# A minibinder against MarR, one side chain at a time

We began with a 68-residue minibinder that rested two helices and an N-terminal loop against the multiple antibiotic resistance protein MarR from Rhodobacterales. Every structure and binding effect described here was computed, and none was measured.

MarR sequence: MTQHAHFHALLHSADLLEKRLTERLAPLGVRPRQARILVAIDVIGPTSQTILASEFDITKGSMSTMIDRLLSLDLVAREKSKTDMRGDIVSLTTKGTALIADIHDAWSDMDVIMEEALGVDKKQKLCTLARELVMALGGKIPGKR

Starting binder sequence: MNGAEHFSRSLSPARQANAFRKAQEVMREARARGTERDPKTRDRLRWYLDFIPGVPEGVRAVEEFLAA

A model of the two together, with the target as the first chain:
């Protein structure tokens, strides 16, 4: 079979990790991307959908669809702004705020899964190389100038 | 996951201040409950560190908490 699976091994490992994360988040009633959006709003504070779309590097339409779902779950609230040309303001509800610690716990559990699979040293090396790859491919690290 | 996967650029000063307030809440709760060394508490604080580089007193406060 192919010996050219190096790239595909990375994609496959990411898919397997996301499947585990999806399962871990299921009791909280959110999916991985929804969890990331909630945490982003927690960090930023109330913010426009346009800013969120830009921060996640996705279309305004895709962000709007995800926000509509979070509204239906009562995890965020949306308020129209007549003066902010960047669109409606989104903030966490009490229910959404209550999930933030649980989402961080879920993320920490994923790190434990990686450590159990690879050992601490190999997990750390893998994560360092992954960050380097993100930077090399044009990704960004928050807070870095 | 670290903060790099959730944002594509640095936060404004006001948003960094908000992130630091959240970190302060975590530190206060941990001190009140005696959970300063809980790995999940420490992971959450490390996550906030990625968002406050423009708040050097905040970085120092979090790093001192983690060093204790």
């Amino acid at each position: 079979m192919t010996q050219h699976a190096h790239f595909h091994a990375l994609l496959h490992s990411a898919d397997l990790l996301e499947k585990r994360l999806t399962e871990r988040l299921a009791p909280l009633g959110v999916r991985p991307r929804q969890a990331r959006i909630l945490v982003a709003i927690d960090v930023i504070g109330p913010t426009s959908q346009t800013i969120l779309a830009s921060e996640f590097d996705i279309t305004k339409g895709s962000m709007s669809t995800m926000i509509d779902r979070l509204l239906s779950l009562d995890l965020v609230a949306r308020e129209k702004s007549k003066t902010d040309m960047r669109g409606d303001i989104v903030s966490l509800t009490t229910k959404g705020t209550a999930l933030i610690a649980d989402i961080h716990d879920a993320w920490s559990d994923m790190d434990v899964i990686m450590e159990e699979a690879l050992g601490v040293d190999k997990k750390q090396k893998l994560c360092t190389l992954a960050r380097e790859l993100v930077m090399a491919l044009g990704g960004k690290i928050p807070g870095k100038r | 996951m670290n903060g790099a996967e959730h944002f594509s650029r640095s936060l404004s000063p006001a948003r960094q201040a908000n992130a630091f307030r959240k970190a302060q809440e975590v530190m206060r709760e941990a001190r009140a409950r005696g959970t300063e060394r809980d790995p999940k508490t420490r992971d959450r604080l490390r996550w906030y560190l990625d968002f406050i580089p423009g708040v050097p007193e905040g970085v120092r406060a979090v790093e001192e908490f983690l060093a204790a």

Let us first see how it sat, with target residues always marked as MarR's and all others belonging to the binder. From the loop, Phe7 lay against MarR Ala40, Ile44, Glu55 and Pro142. On helix 1, Asn18 hydrogen-bonded to the backbone of MarR Asp42 and Val43, and Lys22 formed a salt bridge with that aspartate. On helix 2, Trp47 nestled among MarR Val39, Val43, His104 and Trp107, Arg44 leaned on MarR Ala101 and His104, and Lys40 paired with MarR Asp109.

In each round, a script mutated the best design so far, which we will call the template.

## Around MarR Val43 and Ile44

Round 1 combined S10P, R15E and A19V, and the variant ranked higher than the start. On helix 1, Ala19 had only grazed MarR Val43, whereas the larger valine packed against it. Glu15 kept the arginine's contact with MarR Ile44 but lost its hydrogen bond to MarR Thr47, and loop position 10 made no lasting contact either way. The binder also shifted, bringing Leu11 onto MarR Val43 and breaking the hydrogen bond from Tyr48 to MarR Asp42. Better nonpolar cover for MarR Val43 may have outweighed those losses. All three mutations entered the template.

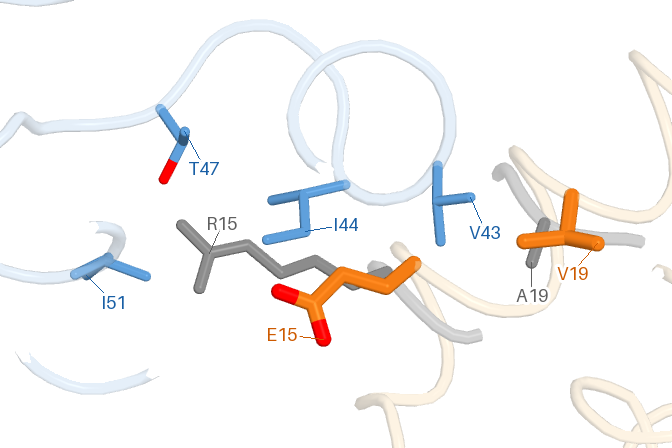
R15E and A19V are shown near MarR Val43, Ile44 and Thr47, with old side chains gray, new ones orange and target residues blue. Throughout, dashed lines are the polar contacts of just the one model drawn; some don't hold up in repeat predictions, and the text doesn't count them.

In round 2, F51L on helix 2 was predicted to be helpful, and it too was kept. Phe51 had by then no stable contact with the target, and leucine just brushed MarR Val43. Elsewhere, Asp43 settled against MarR Ser108, while Ser8 left MarR Lys140. These small changes did not clearly explain the gain.

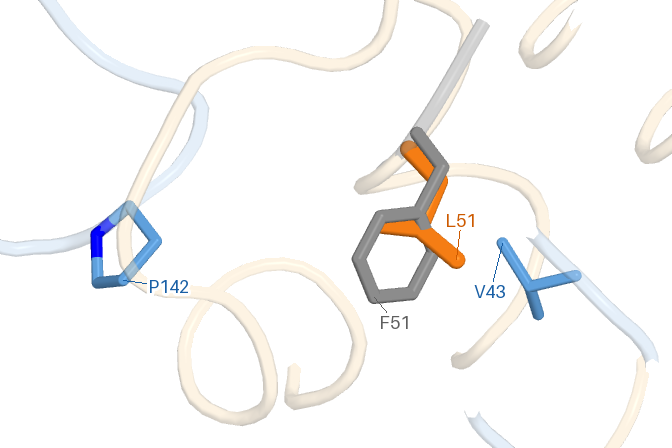
F51L is shown with MarR Val43 and Pro142.

Round 3 put E5I and F7R into the loop, and the pair underperformed the template in silico. Isoleucine gave up the salt bridge from Glu5 to MarR Arg131. Phe7 had been covering MarR Ala40, Val43 and Ile44, but arginine lay against MarR Pro142 instead. The binder moved, separating His6 from MarR Trp107 and Ser8 from MarR Glu55. Losing either the charge pair or the ring on a nonpolar patch could account for the result.

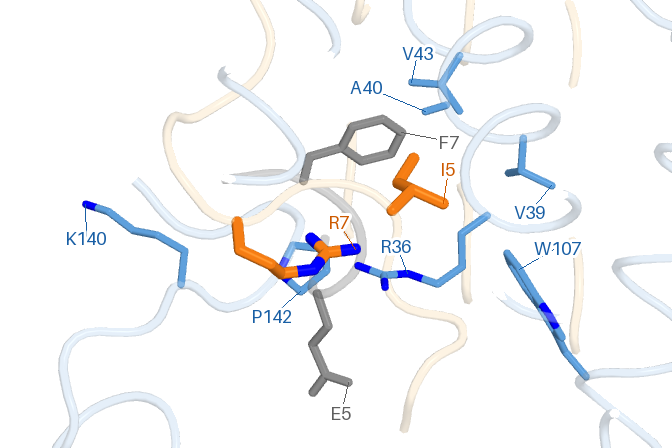
F7R and E5I are shown in a view that includes MarR Ala40, Val43 and Pro142.

E15Y and R44F, in round 4, ranked far lower. Glu15 had rested on MarR Ile44, and Arg44 on MarR Ala101 and His104, but the variant could not be placed reliably on the target. Rigid rings may have fitted poorly where flexible side chains had been, though we had no new contacts to check.

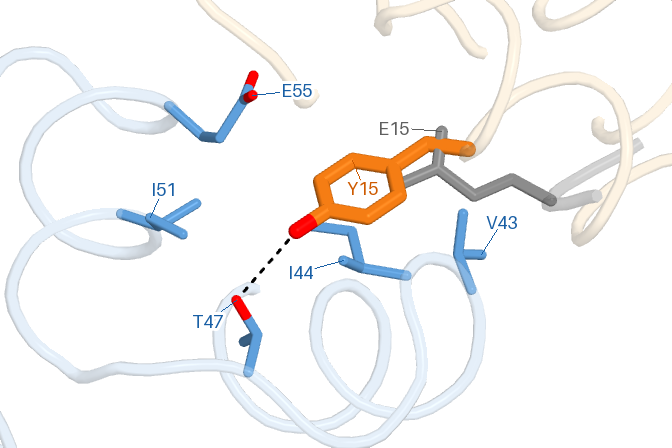
E15Y is shown near MarR Ile44, Thr47 and Ile51.

## The N-terminal loop and the charged face of helix 2

Round 5 brought H6L and P39R, which together outperformed the template in silico. His6 had lain against MarR Trp107, while leucine packed with MarR Arg36, Val39 and Ala40. On helix 2, Pro39 had made no lasting contact, but arginine reached across MarR Val112 to form a salt bridge with MarR Glu115. Arginine suits such a site because its hydrocarbon stem can pack while its tip pairs with an acid. Arg9 also gained contact with MarR Glu55. Both mutations were carried forward, with the credit unresolved between them.

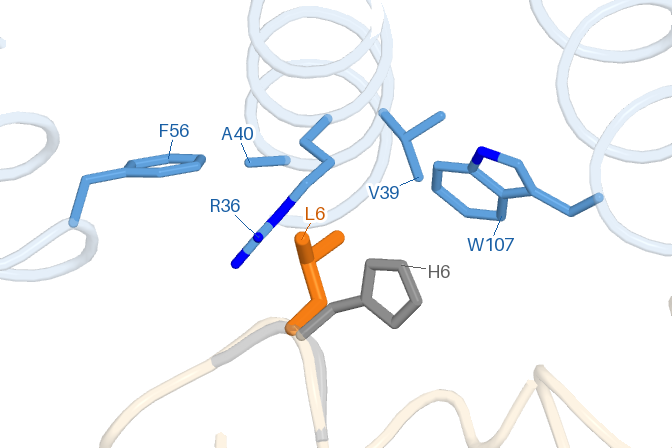
H6L is shown among MarR Arg36, Val39, Ala40 and Trp107.

The round 6 set, E5Y, R39Y and R44M, was expected to reduce affinity sharply. The tyrosines at 5 and 39 still touched MarR Arg131 and Val112, respectively, but the salt bridges to MarR Arg131 and Glu115 were gone. Met44 held on to MarR His104 and lost MarR Ala101. Packing alone seemed a poor substitute for packing combined with complementary charge.

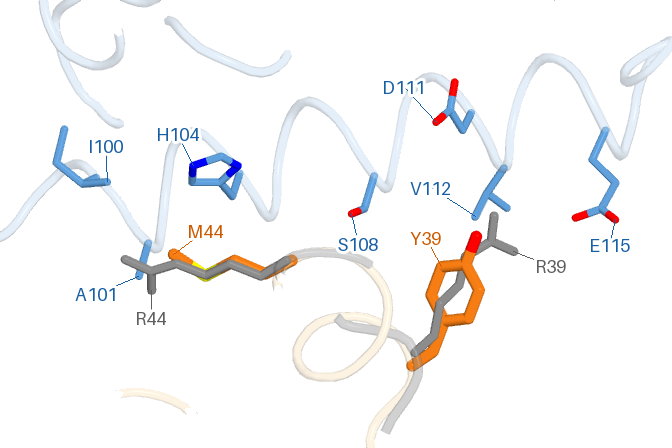
R39Y and R44M are shown with MarR Ala101, His104, Val112 and Glu115.

With L6A, R39D and R44G, round 7 ranked far below the template. No trustworthy complex emerged, so we can only reason from the old contacts. Alanine had less reach toward MarR Val39 and Ala40, and aspartate would have faced the like charge of MarR Glu115. Glycine removed the side chain lying on MarR His104 and may also have loosened helix 2.

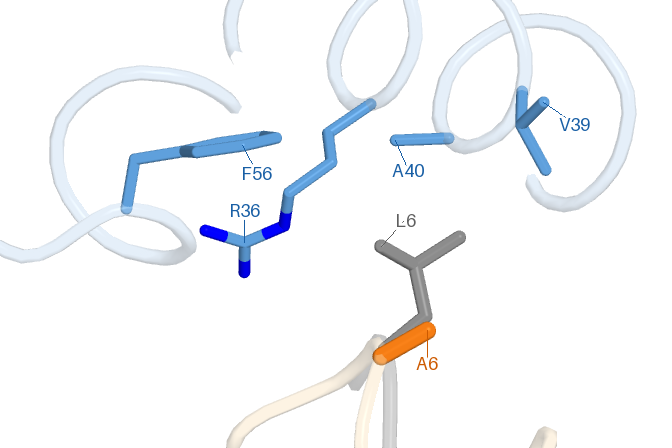
L6A is shown beside MarR Arg36, Val39, Ala40 and Phe56.

Round 8 tried E5D, K40Q and R44M, a combination predicted to be harmful. Asp5 kept the salt bridge to MarR Arg131 without the glutamate's packing. Gln40 escaped the like charge of MarR Arg24 but traded the salt bridge to MarR Asp109 for a hydrogen bond. This time, Met44 preserved contact with both MarR Ala101 and His104. One plausible cost was the loss of positive charge opposite an acidic stretch of the target.

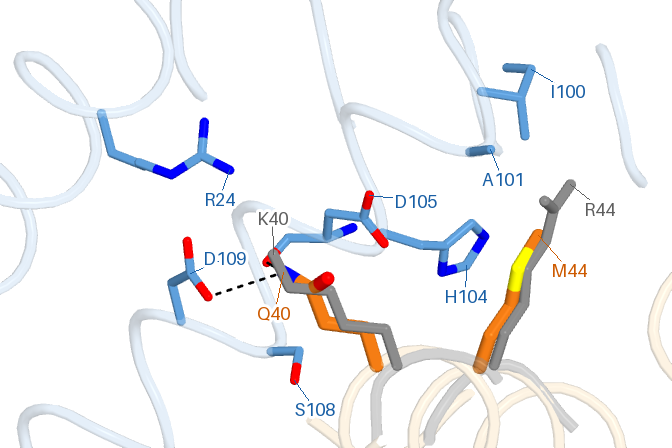
K40Q and R44M are shown with MarR Arg24, Ala101, His104 and Asp109.

L6D, R39H and K40Y followed in round 9 and underperformed by a wide margin in silico. Asp6 left the leucine's largely nonpolar site for MarR Lys140, and His39 scarcely reached MarR Glu115. Tyr40 met MarR His104, Trp107 and Ser108 in place of the lysine's acidic partners. As the binder shifted, Glu5 lost its salt bridge and Leu11 slid from MarR Val43 to MarR Ile44. The new contacts apparently could not make up for the old.

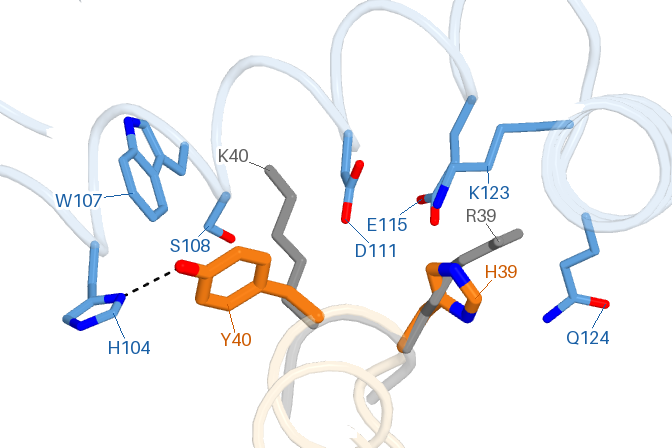
K40Y and R39H are shown near MarR His104, Trp107, Ser108 and Glu115, with the old binder superimposed on the new pose.

Round 10 tested E5D alone, and it was predicted to be harmless. Again the shorter acid kept the salt bridge to MarR Arg131 and lost the packing, suggesting that charge mattered more than length here. That also pointed to K40Q, R44M or both as the trouble in round 8. The template retained Glu5.

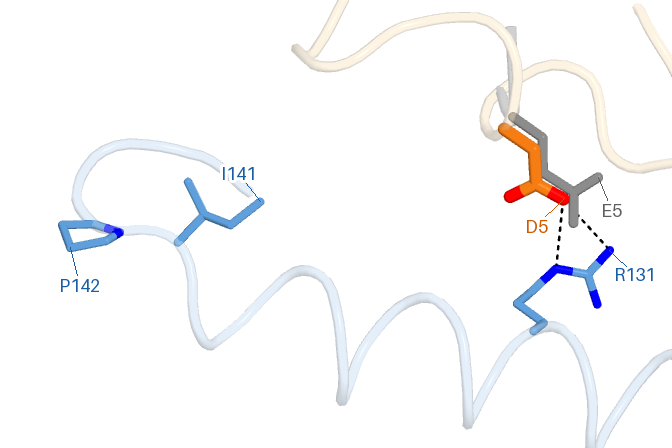
E5D is shown with MarR Arg131, Ile141 and Pro142.

N2W, in round 11, ranked about level with the template and was not adopted. Asn2 had no regular partner, and tryptophan only skimmed MarR Asp111 and Lys123, while Arg9 lost its packing with MarR Glu55. A large ring probably offered little without a surface to settle on.

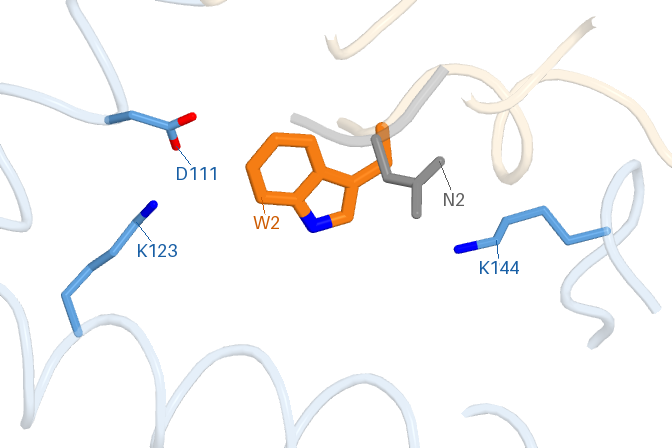
N2W is shown near MarR Asp111, Lys123 and Lys144.

In round 12, L6E, L11F and R44S were predicted to be very harmful. The binder's placement became uncertain, leaving the cause open. Glutamate would have brought charge toward MarR Val39 and Ala40, phenylalanine might have crowded the leucine's place on MarR Val43, and serine was probably too short to span MarR Ala101 and His104.

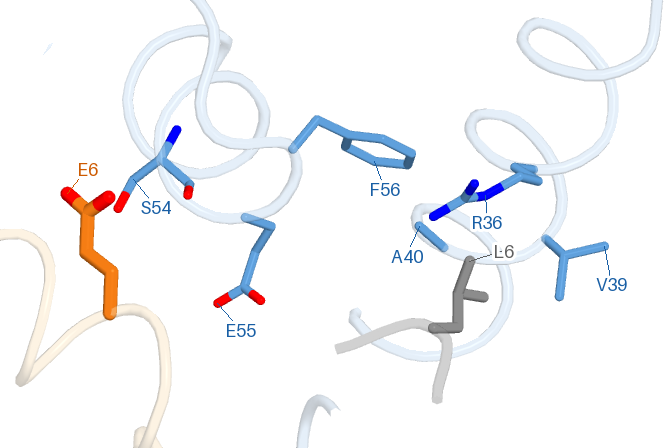
L6E is shown near MarR Arg36, Val39, Ala40 and Glu55, with the variant superimposed on the template's pose.

## MarR Asp42 and the neighboring aromatic patch

Round 13 paired L6H with K22R and was expected to leave affinity about unchanged. His6 returned to MarR Trp107, and on helix 1, Arg22 reproduced the lysine's packing and salt bridge with MarR Asp42. This hinted that position 6 had two workable arrangements, although the mutations could have offset each other. Leu6 and Lys22 stayed in the template.

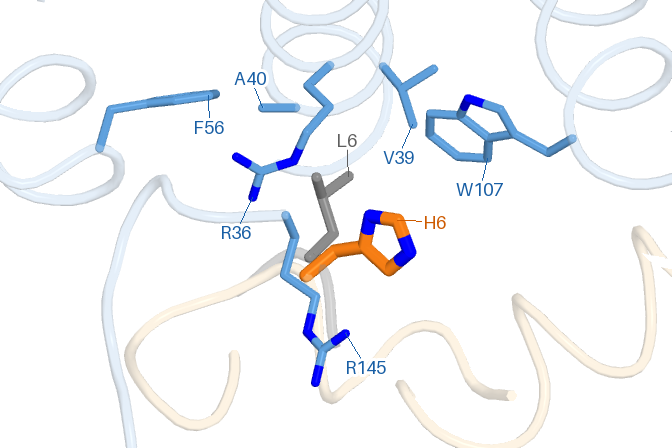
L6H is shown among MarR Arg36, Val39, Ala40 and Trp107.

K22E and L51E made up round 14, which ranked far lower. There was no dependable model of the complex. Glu22 would presumably have repelled MarR Asp42, which lysine had attracted, and Glu51 would have put a charge near the nonpolar MarR Val43.

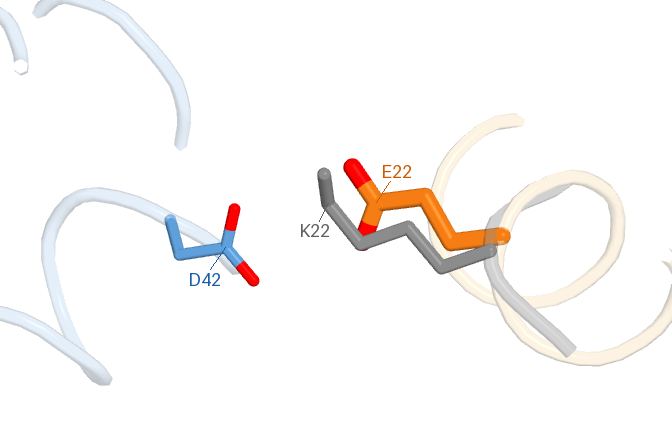
K22E is shown beside MarR Asp42, with the variant overlaid on the template's pose.

Round 15 introduced P10N, W47L and Y48H, and these were expected to reduce affinity greatly. The variant found no convincing position on the target. In the template, Pro10 had no steady partner and Tyr48 only grazed MarR Asp42 and His104, whereas Trp47 bridged two MarR helices. Losing that broad ring was a natural suspect, but it was not tested alone.

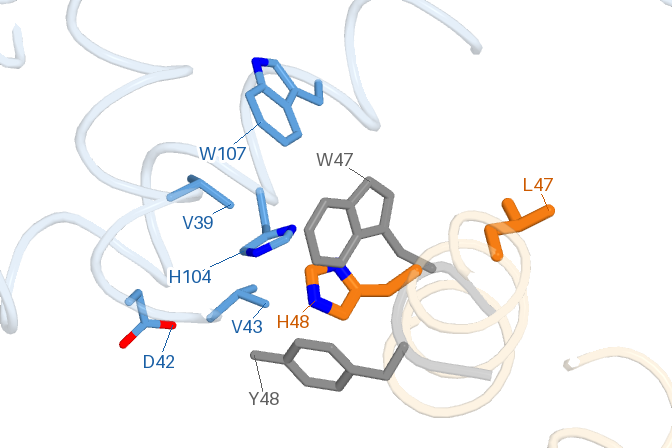
W47L and Y48H are shown near MarR Val39, Asp42, His104 and Trp107, with the variant overlaid on the template's pose.

In round 16, W47F and L49A performed on a par with the template in silico. Phe47 lost MarR Val43 but still packed with MarR Val39, His104 and Trp107, and neither residue at position 49 engaged the target consistently. A smaller aromatic ring therefore appeared sufficient at 47. Neither mutation was kept.

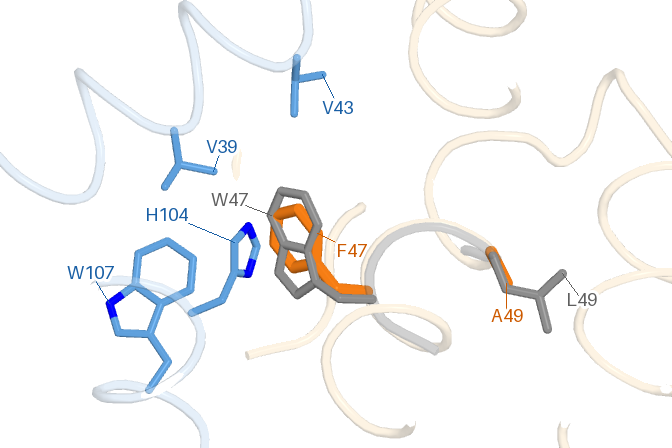
W47F and L49A are shown with MarR Val39, Val43, His104 and Trp107.

V19Y, K22N and R39Y, the mutations of round 17, were predicted to be strongly harmful. No reliable arrangement was available to explain why. Tyrosine may have been too bulky for the valine's spot on MarR Val43, and neutral residues at 22 and 39 could not have kept the salt bridges to MarR Asp42 and Glu115.

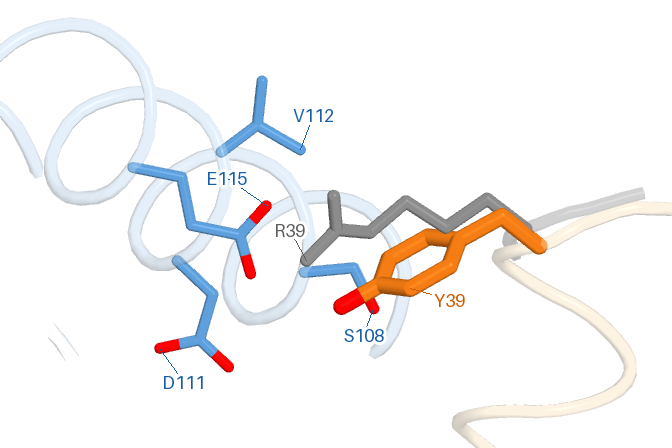
R39Y is shown near MarR Asp111, Val112 and Glu115.

Round 18 combined K22N with Y48H and ranked lower than the template. Asn22 still reached MarR Asp42, but a hydrogen bond replaced the lysine's salt bridge and packing. His48 kept a faint contact with MarR His104 and lost the one with MarR Asp42. Because Tyr48 had touched so lightly, the missing charge pair seemed the likelier cause, though the two were not separated.

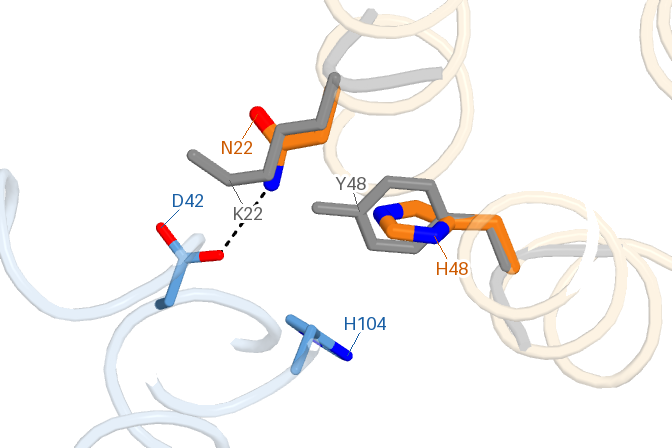
K22N and Y48H are shown with MarR Asp42 and His104.

## The interface as a whole

The best design overall was the template from round 5. It carried H6L, S10P, R15E, A19V, P39R and F51L, ranked far higher than the start, and had a confidently predicted interface.

Final binder sequence: MNGAELFSRPLSPAEQANVFRKAQEVMREARARGTERDRKTRDRLRWYLDLIPGVPEGVRAVEEFLAA

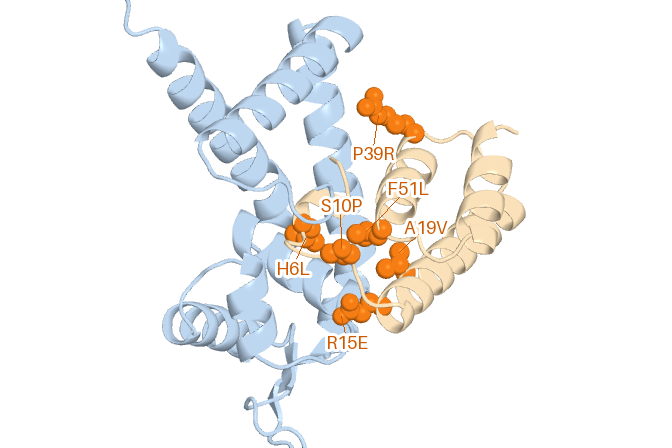
The whole final complex is shown with MarR in pale blue, the binder in pale orange and the side chains that differ from the start as orange spheres.

So what did MarR want from a binder? At the center, the predictions favored nonpolar cover for MarR Val39, Ala40, Val43 and Ile44, supplied by Leu6, Phe7, Leu11 and a compact Val19, with histidine apparently tolerated at 6. They also favored an aromatic ring at 47, either tryptophan or phenylalanine, against MarR His104 and Trp107.

Around that center, they favored complementary charges: an acid at 5 for MarR Arg131, lysine or arginine at 22 for MarR Asp42, Arg39 for MarR Glu115, and Lys40 for MarR Asp109. Arg44 seemed worth keeping against MarR Ala101 and His104, since every variant that replaced it ranked lower, though always alongside other mutations. Ser8, Arg9, Asn18 and Asp43 added polar contacts but were never varied.

The predictions disfavored combinations that removed or reversed those charge pairs, brought charge onto the nonpolar patch, or stripped the ring from position 47. Because most mutations came in groups, the evidence was firmest for the overall pattern of a well-covered nonpolar center bordered by matching charges.